Interviewer: What is the target, and where does the binder sit?

Designer: It is the UPF0235 protein MSMEG_3845 from Mycolicibacterium smegmatis. The binder, a nanobody, lies against its N-terminal strand and a nearby hairpin. Every structure and outcome here is a prediction, with no binding measurements behind it.

Interviewer: Both chains are numbered sequentially, without an antibody scheme. The target is: MSETVVVRVKPGSRKGPLVETADDGTLTIYVQERAVDGKANAAVTKLLAAHLGVPPSRVELASGATARLKRFRIS

The starting nanobody is: QVQLQESGGGLVQAGGSLRLSCAASGRTDSIKRMAWFRQTPGKEREFVAAISLSNGVALYADSVKGRLTISRGNAKNTVSLQMNVLKPDDTAVYYCAAGINNEWQVYDYWGQGTQVTVSS

Co-folded model of the target and the binder:
């Protein structure tokens, strides 16, 4: 049984790599990779895993591959 | 039903420390996460920290990271919040919350709250 977390993604950002936590617990993740080359989702996954202290293999994009709000499953 | 009881609040001078505790009772086998939120009058309740009871993975608000630490307690379904280097801005009612669902940001049960007051 895995838990999910919602992440707002800001690709193509000079602010990245950075993880910020909103007042309601929602994560915003900034990455320099641009959305169009497909590398942003992988960069976000790596940053989220590091932020949570888990191996990347336990973090999987569950929905929102092309959306600014993404849901990740943490196994 | 789940009942949550906070303890450990009080008055402390800036720079000081407090440790809050929260114990869950009732139908506790379904609890997946426990968390702390805080609220000052006139403002929305804000997230402080959360921890998964199964694997200990924790998430913190940016404003408290490095100063406040959430931990699973020795007793089952108990969490604590170690609060160090307290600032007047940390003054709030601190609420314990418990989630029985799979969504990290969603909490189903709430305690009554414990007051933390940080004087300058």
């Amino acid at each position: 049984m895995s838990e999910t977390v919602v992440v707002r993604v800001k690709p193509g950002s000079r602010k990245g790599p950075l993880v910020e936590t909103a007042d309601d617990g929602t994560l915003t993740i900034y990455v320099q990779e641009r959305a169009v080359d497909g590398k942003a989702n992988a960069a976000v996954t790596k940053l989220l895993a590091a932020h949570l202290g888990v191996p990347p293999s336990r973090v999987e994009l569950a929905s929102g591959a092309t959306a600014r709000l993404k849901r990740f499953r943490i196994s | 039903q789940v009942q949550l009881q906070e303890s450990g609040g009080g008055l402390v001078q800036a720079g000081g420390s407090l440790r809050l505790s929260c114990a869950a009772s009732g139908r506790t086998d379904s609890i997946k996460r426990m968390a702390w939120f805080r609220q000052t009058p006139g403002k929305e309740r804000e997230f402080v920290a959360a921890i998964s009871l199964s694997n200990g993975v924790a998430l913190y608000a940016d404003s408290v990271k490095g100063r406040l630490t959430i931990s699973r307690g020795n007793a089952k379904n108990t969490v604590s919040l170690q609060m160090n280097v307290l600032k007047p801005d940390d003054t709030a009612v601190y609420y314990c919350a418990a989630g029985i669902n799979n969504e990290w940001q969603v909490y189903d049960y709430w305690g009554q709250g414990t007051q933390v007051t940080v004087s300058s």

What about a step with S to H at position 52 and N to E at 102?

Designer: S52, in CDR2, grazes target E3, and N102, in CDR3, forms a backbone hydrogen bond with target T4. The pair is predicted to be severely damaging. No reliable pose emerges, and neither change can be singled out.

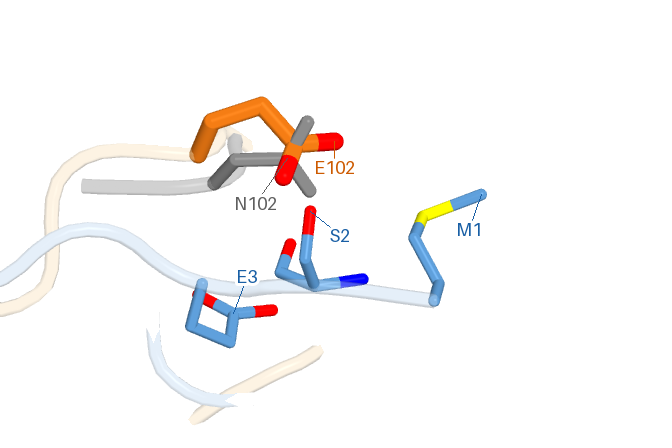
N to E at position 102 near target M1, S2 and E3, with the old side chain gray, the new one orange and target residues blue. These views use one predicted model apiece and draw its polar contacts as dashes; the text counts only contacts that most of the models share.

Interviewer: And N to I at position 55, with A to T at 58?

Designer: In CDR2, N55 has no lasting contact and A58 brushes target L52. Together the changes are computed to be favorable, and both enter the parent sequence. I55 packs against target E3 and I74 and hydrogen-bonds through its backbone to target R58, while T58 remains peripheral. Added nonpolar packing may help, though neither change is tried alone.

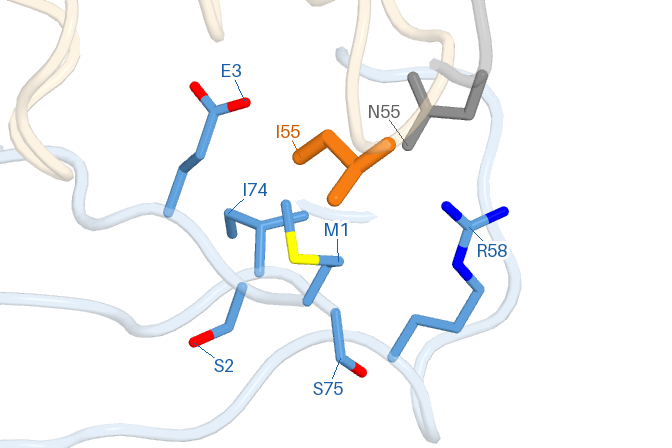
N to I at position 55 near target E3, R58 and I74.

Interviewer: What about R to Y at position 33?

Designer: R33, in CDR1, packs on target E3 and forms a salt bridge with it. The change is computed to be unfavorable. Tyrosine makes no steady contact, so the bridge is probably lost without compensation.

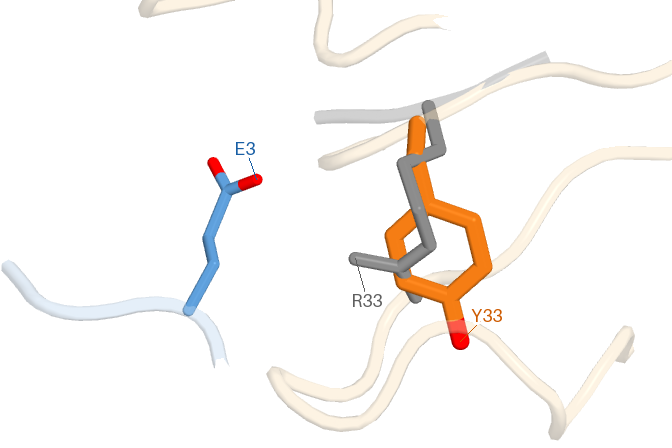
R to Y at position 33 beside target E3.

Interviewer: Suppose R goes to N at position 33, and S to Y at 52?

Designer: R33 has its salt bridge, and S52 now hydrogen-bonds to the same target E3. This step is predicted to be damaging. Y52 keeps that bond and adds packing, but N33 falls out of contact. The lost bridge or the added bulk could be responsible.

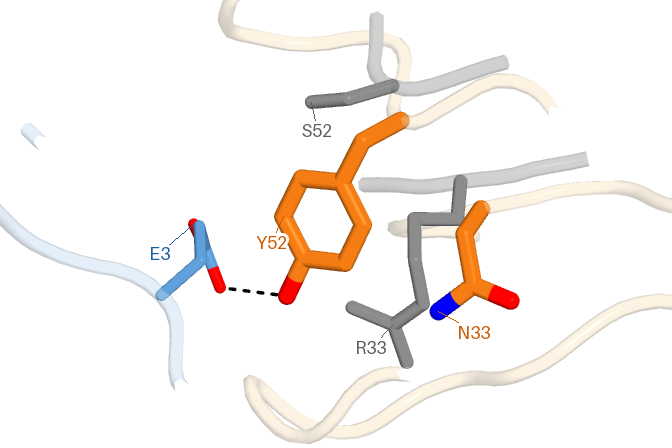
S to Y at position 52 and R to N at 33 around target E3.

Interviewer: How about I to T at position 55, with Q to E at 105?

Designer: I55 contacts target E3, R58 and I74, while Q105, in CDR3, hydrogen-bonds to the backbone of target V6. The combination is computed to be strongly unfavorable, leaving no dependable pose. Threonine offers less nonpolar surface, and glutamate cannot donate a side-chain hydrogen bond as glutamine can; either might matter.

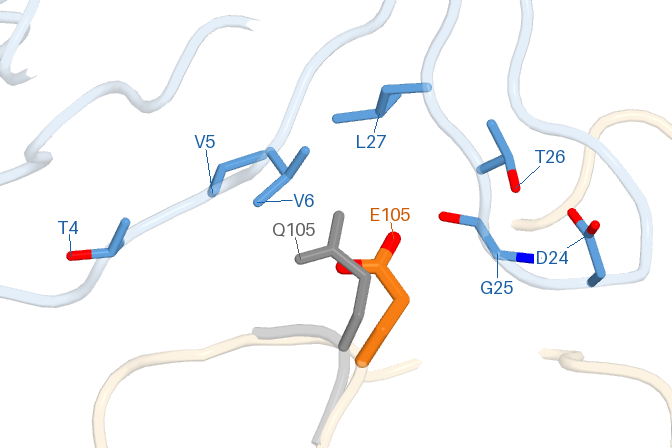
Q to E at position 105, overlaid on the parent's pose near target V5, V6 and L27.

Interviewer: What does R to H at position 33 do?

Designer: It replaces the arginine bridging to target E3. The change is predicted to be advantageous and joins the parent sequence. H33 hydrogen-bonds to target E3 and packs against it, and binder S52 gains packing there too. A compact polar ring seems to fit this spot better than a long charged chain.

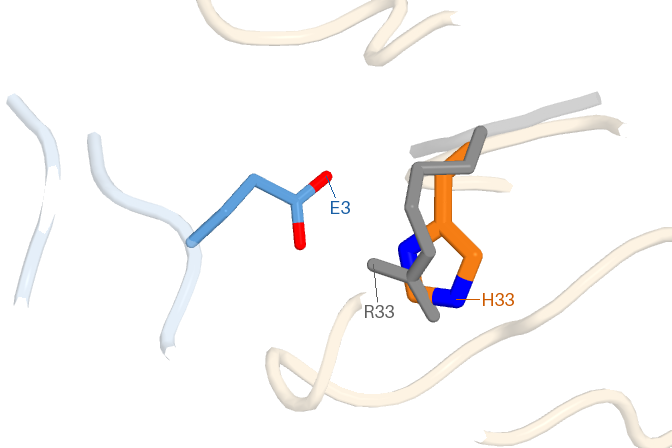
R to H at position 33 beside target E3.

Interviewer: And N to S at position 102?

Designer: N102 pairs with target T4 through the backbone. Serine is computed to be unfavorable. That bond survives, so the contacts do not explain the result.

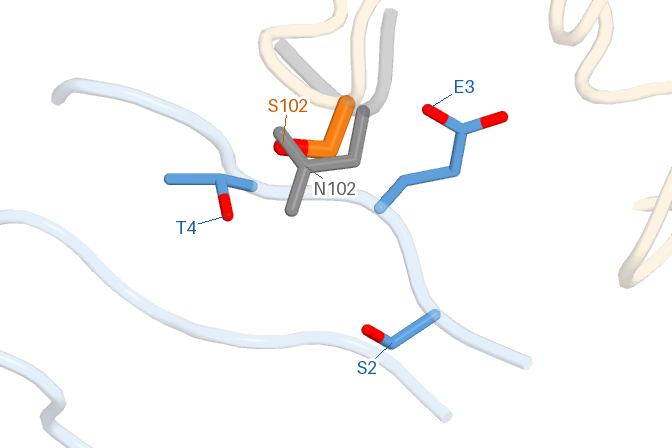
N to S at position 102 near target S2, E3 and T4.

Interviewer: What happens with E to V at position 103?

Designer: E103, in CDR3, forms a salt bridge with target R71. Replacing it is predicted to be damaging. Valine only skims target T4, V6 and R71, and the missing charge pair is the likely cost.

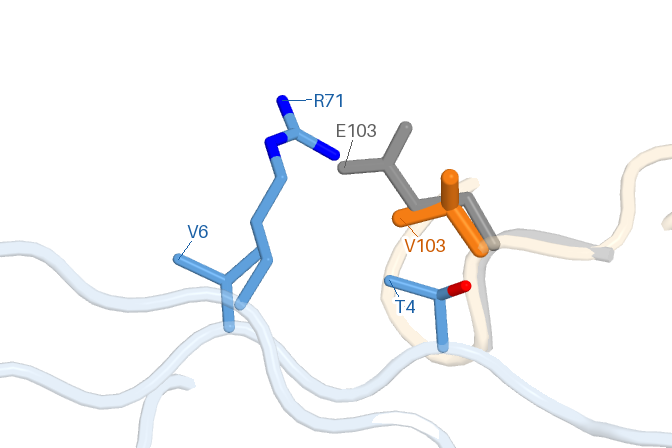
E to V at position 103 near target T4, V6 and R71.

Interviewer: And E to P at position 103?

Designer: The same bridge to target R71 is at stake. Proline is computed to be unfavorable too. It packs on target T4 and V6, but the bridge disappears, as does the backbone pairing of binder N102. Nonpolar contact appears a poor substitute for the acid.

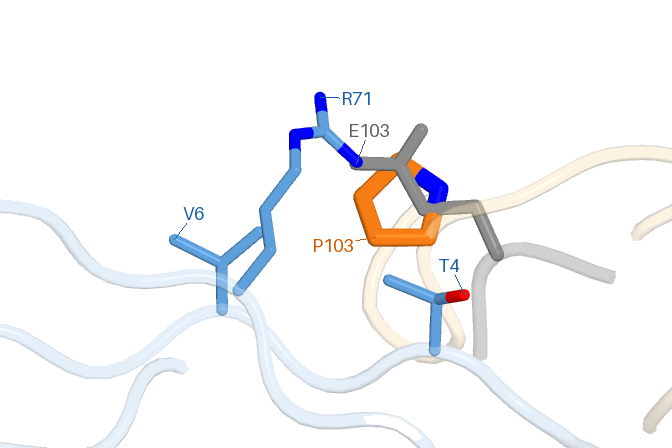
E to P at position 103 near target T4, V6 and R71.

Interviewer: What about L to Q at position 59?

Designer: L59, in CDR2, rests on target T21 and L27. Glutamine is predicted to be tolerated, with no clear gain, so the parent sequence keeps leucine. Q59 hydrogen-bonds to the backbone of target G25 and packs on target H51 and L52, while binder S52 loses hold of target E3. Gains and losses may cancel.

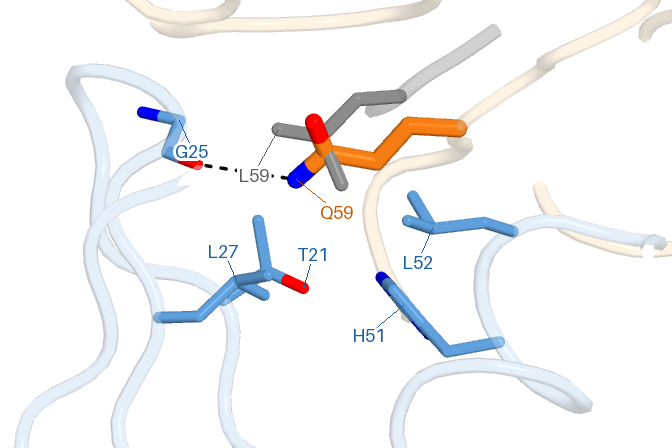
L to Q at position 59 among target T21, G25, L27, H51 and L52.

Interviewer: Take S to D at position 52, with V to F at 57.

Designer: S52 hydrogen-bonds to and packs on target E3; V57, also in CDR2, lightly touches target L52, V54 and R58. This step is predicted to be highly damaging, and the pose becomes uncertain. Aspartate could repel target E3, or phenylalanine could crowd its neighbors.

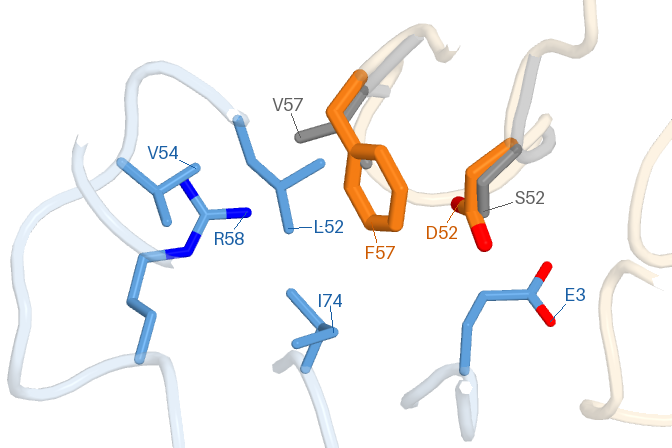
V to F at position 57 and S to D at 52, overlaid on the parent's pose near target E3, L52 and V54.

Interviewer: And W to F at position 104?

Designer: W104, in CDR3, packs on target E3 and L52 and pairs with the backbone of target T4. The change is computed to be favorable, and the parent sequence takes it up. F104 keeps the backbone bond and the contact with target E3, but trades target L52 for V5. The smaller ring may settle more neatly against the strand.

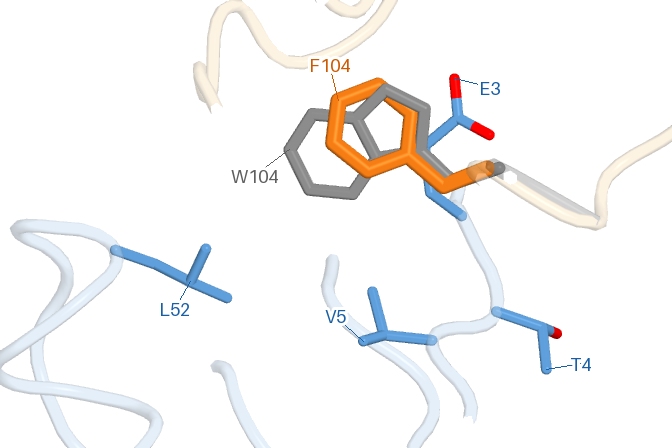
W to F at position 104 near target E3, T4, V5 and L52.

Interviewer: What about N to P at position 102?

Designer: N102 still has its backbone bond to target T4. Proline is predicted to be damaging. As with serine, the bond persists, so asparagine may support the loop's shape in a way the contacts do not show.

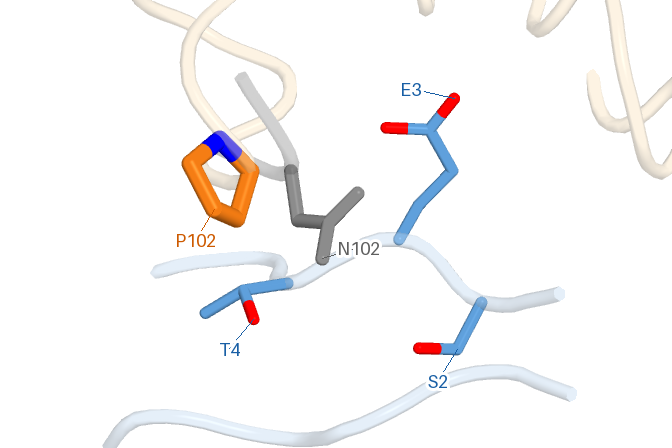
N to P at position 102 near target S2, E3 and T4.

Interviewer: And S to H at position 54?

Designer: S54, in CDR2, lies against target M1. Histidine is predicted to be tolerated but neutral, so serine stays. H54 makes the same contact, suggesting spare room by the target's N-terminus.

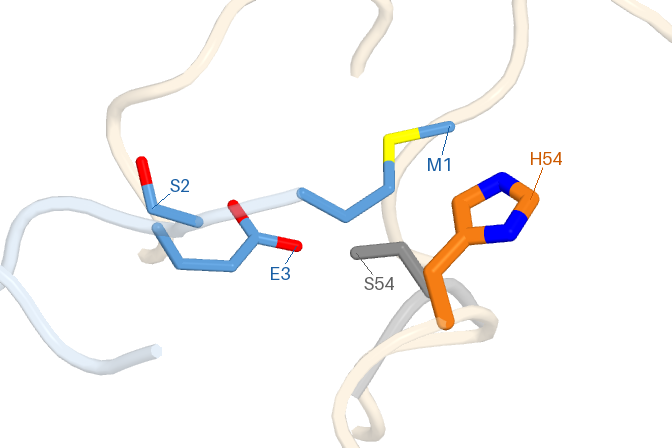
S to H at position 54 near target M1, S2 and E3.

Interviewer: How about H to Y at position 33, with L to Y at 59?

Designer: H33 hydrogen-bonds to and packs on target E3, and L59 now rests on target T21. The pair is computed to be strongly unfavorable. Y33 keeps both interactions, while Y59 shifts to target V5 and L52. Binder framework residues D62 and S63 each lose a hydrogen bond, to target T21 and D23 respectively. The larger rings may nudge the nanobody out of place, but their separate effects are unknown.

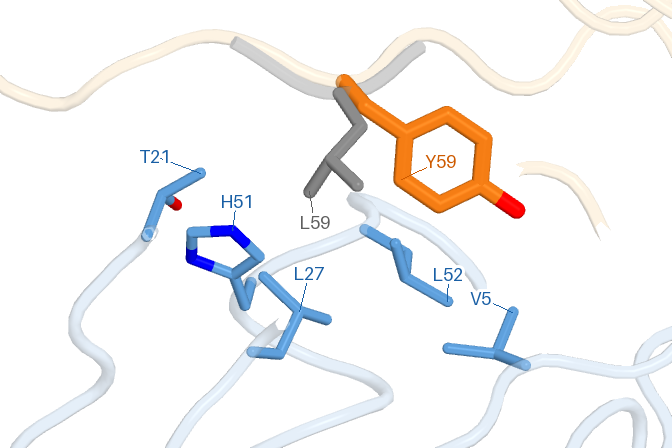
L to Y at position 59 among target V5, T21, L27, H51 and L52.

Interviewer: And S to L at position 52?

Designer: S52 both hydrogen-bonds to and packs on target E3. Leucine is predicted to be severely damaging. It retains only the packing, and binder I55 and L59 lose contacts too. Every replacement here belongs to a losing step, suggesting a need for something small, polar and uncharged.

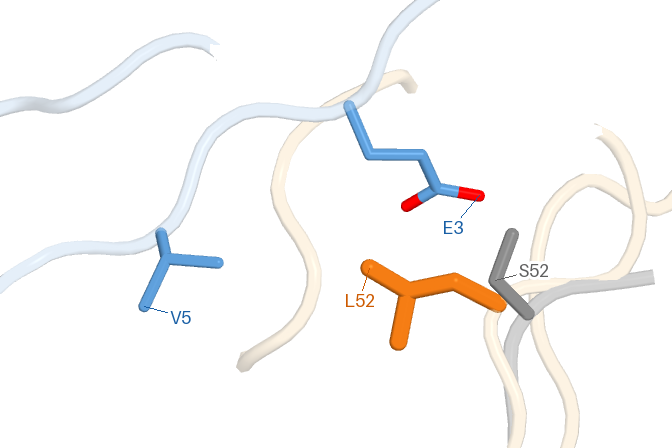
S to L at position 52 near target E3 and V5.

Interviewer: Which design comes out best overall?

Designer: The one carrying H33, I55, T58 and F104. It is computed to be far more favorable than the start, with a confidently predicted interface: QVQLQESGGGLVQAGGSLRLSCAASGRTDSIKHMAWFRQTPGKEREFVAAISLSIGVTLYADSVKGRLTISRGNAKNTVSLQMNVLKPDDTAVYYCAAGINNEFQVYDYWGQGTQVTVSS

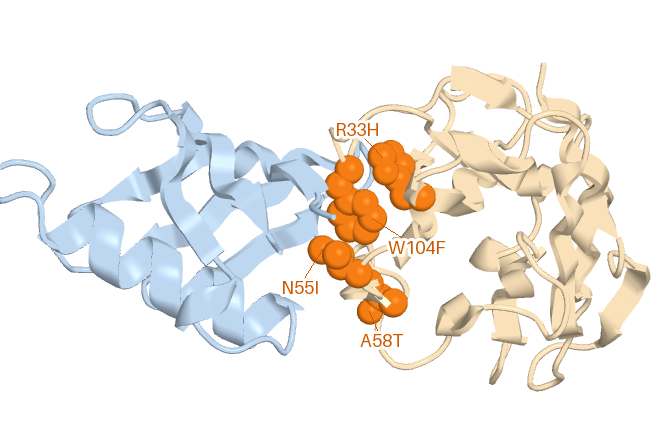
The final complex, with the target pale blue, the binder pale orange and side chains that differ from the start as orange spheres.

Interviewer: What does this target want from a binder?

Designer: The predictions favor surrounding target E3 with compact hydrogen-bonding partners, histidine at binder position 33 and serine at 52. Nonpolar I55 covers target M1, E3, I74 and S75, though its benefit is seen only alongside T58.

In CDR3, they favor N102 and F104 pairing with the backbone of target T4, the phenyl ring resting on target V5, and an acid at 103 facing target R71. Q105 bonds to the backbone of target V6, while framework F47, D62 and S63 hold the hairpin around target T21 and D23.

Binder positions 54 and 59 allow some variation. The predictions argue against bulk or negative charge at 52, tyrosine at 33, replacing N102, and trading the salt bridge at 103 for nonpolar packing.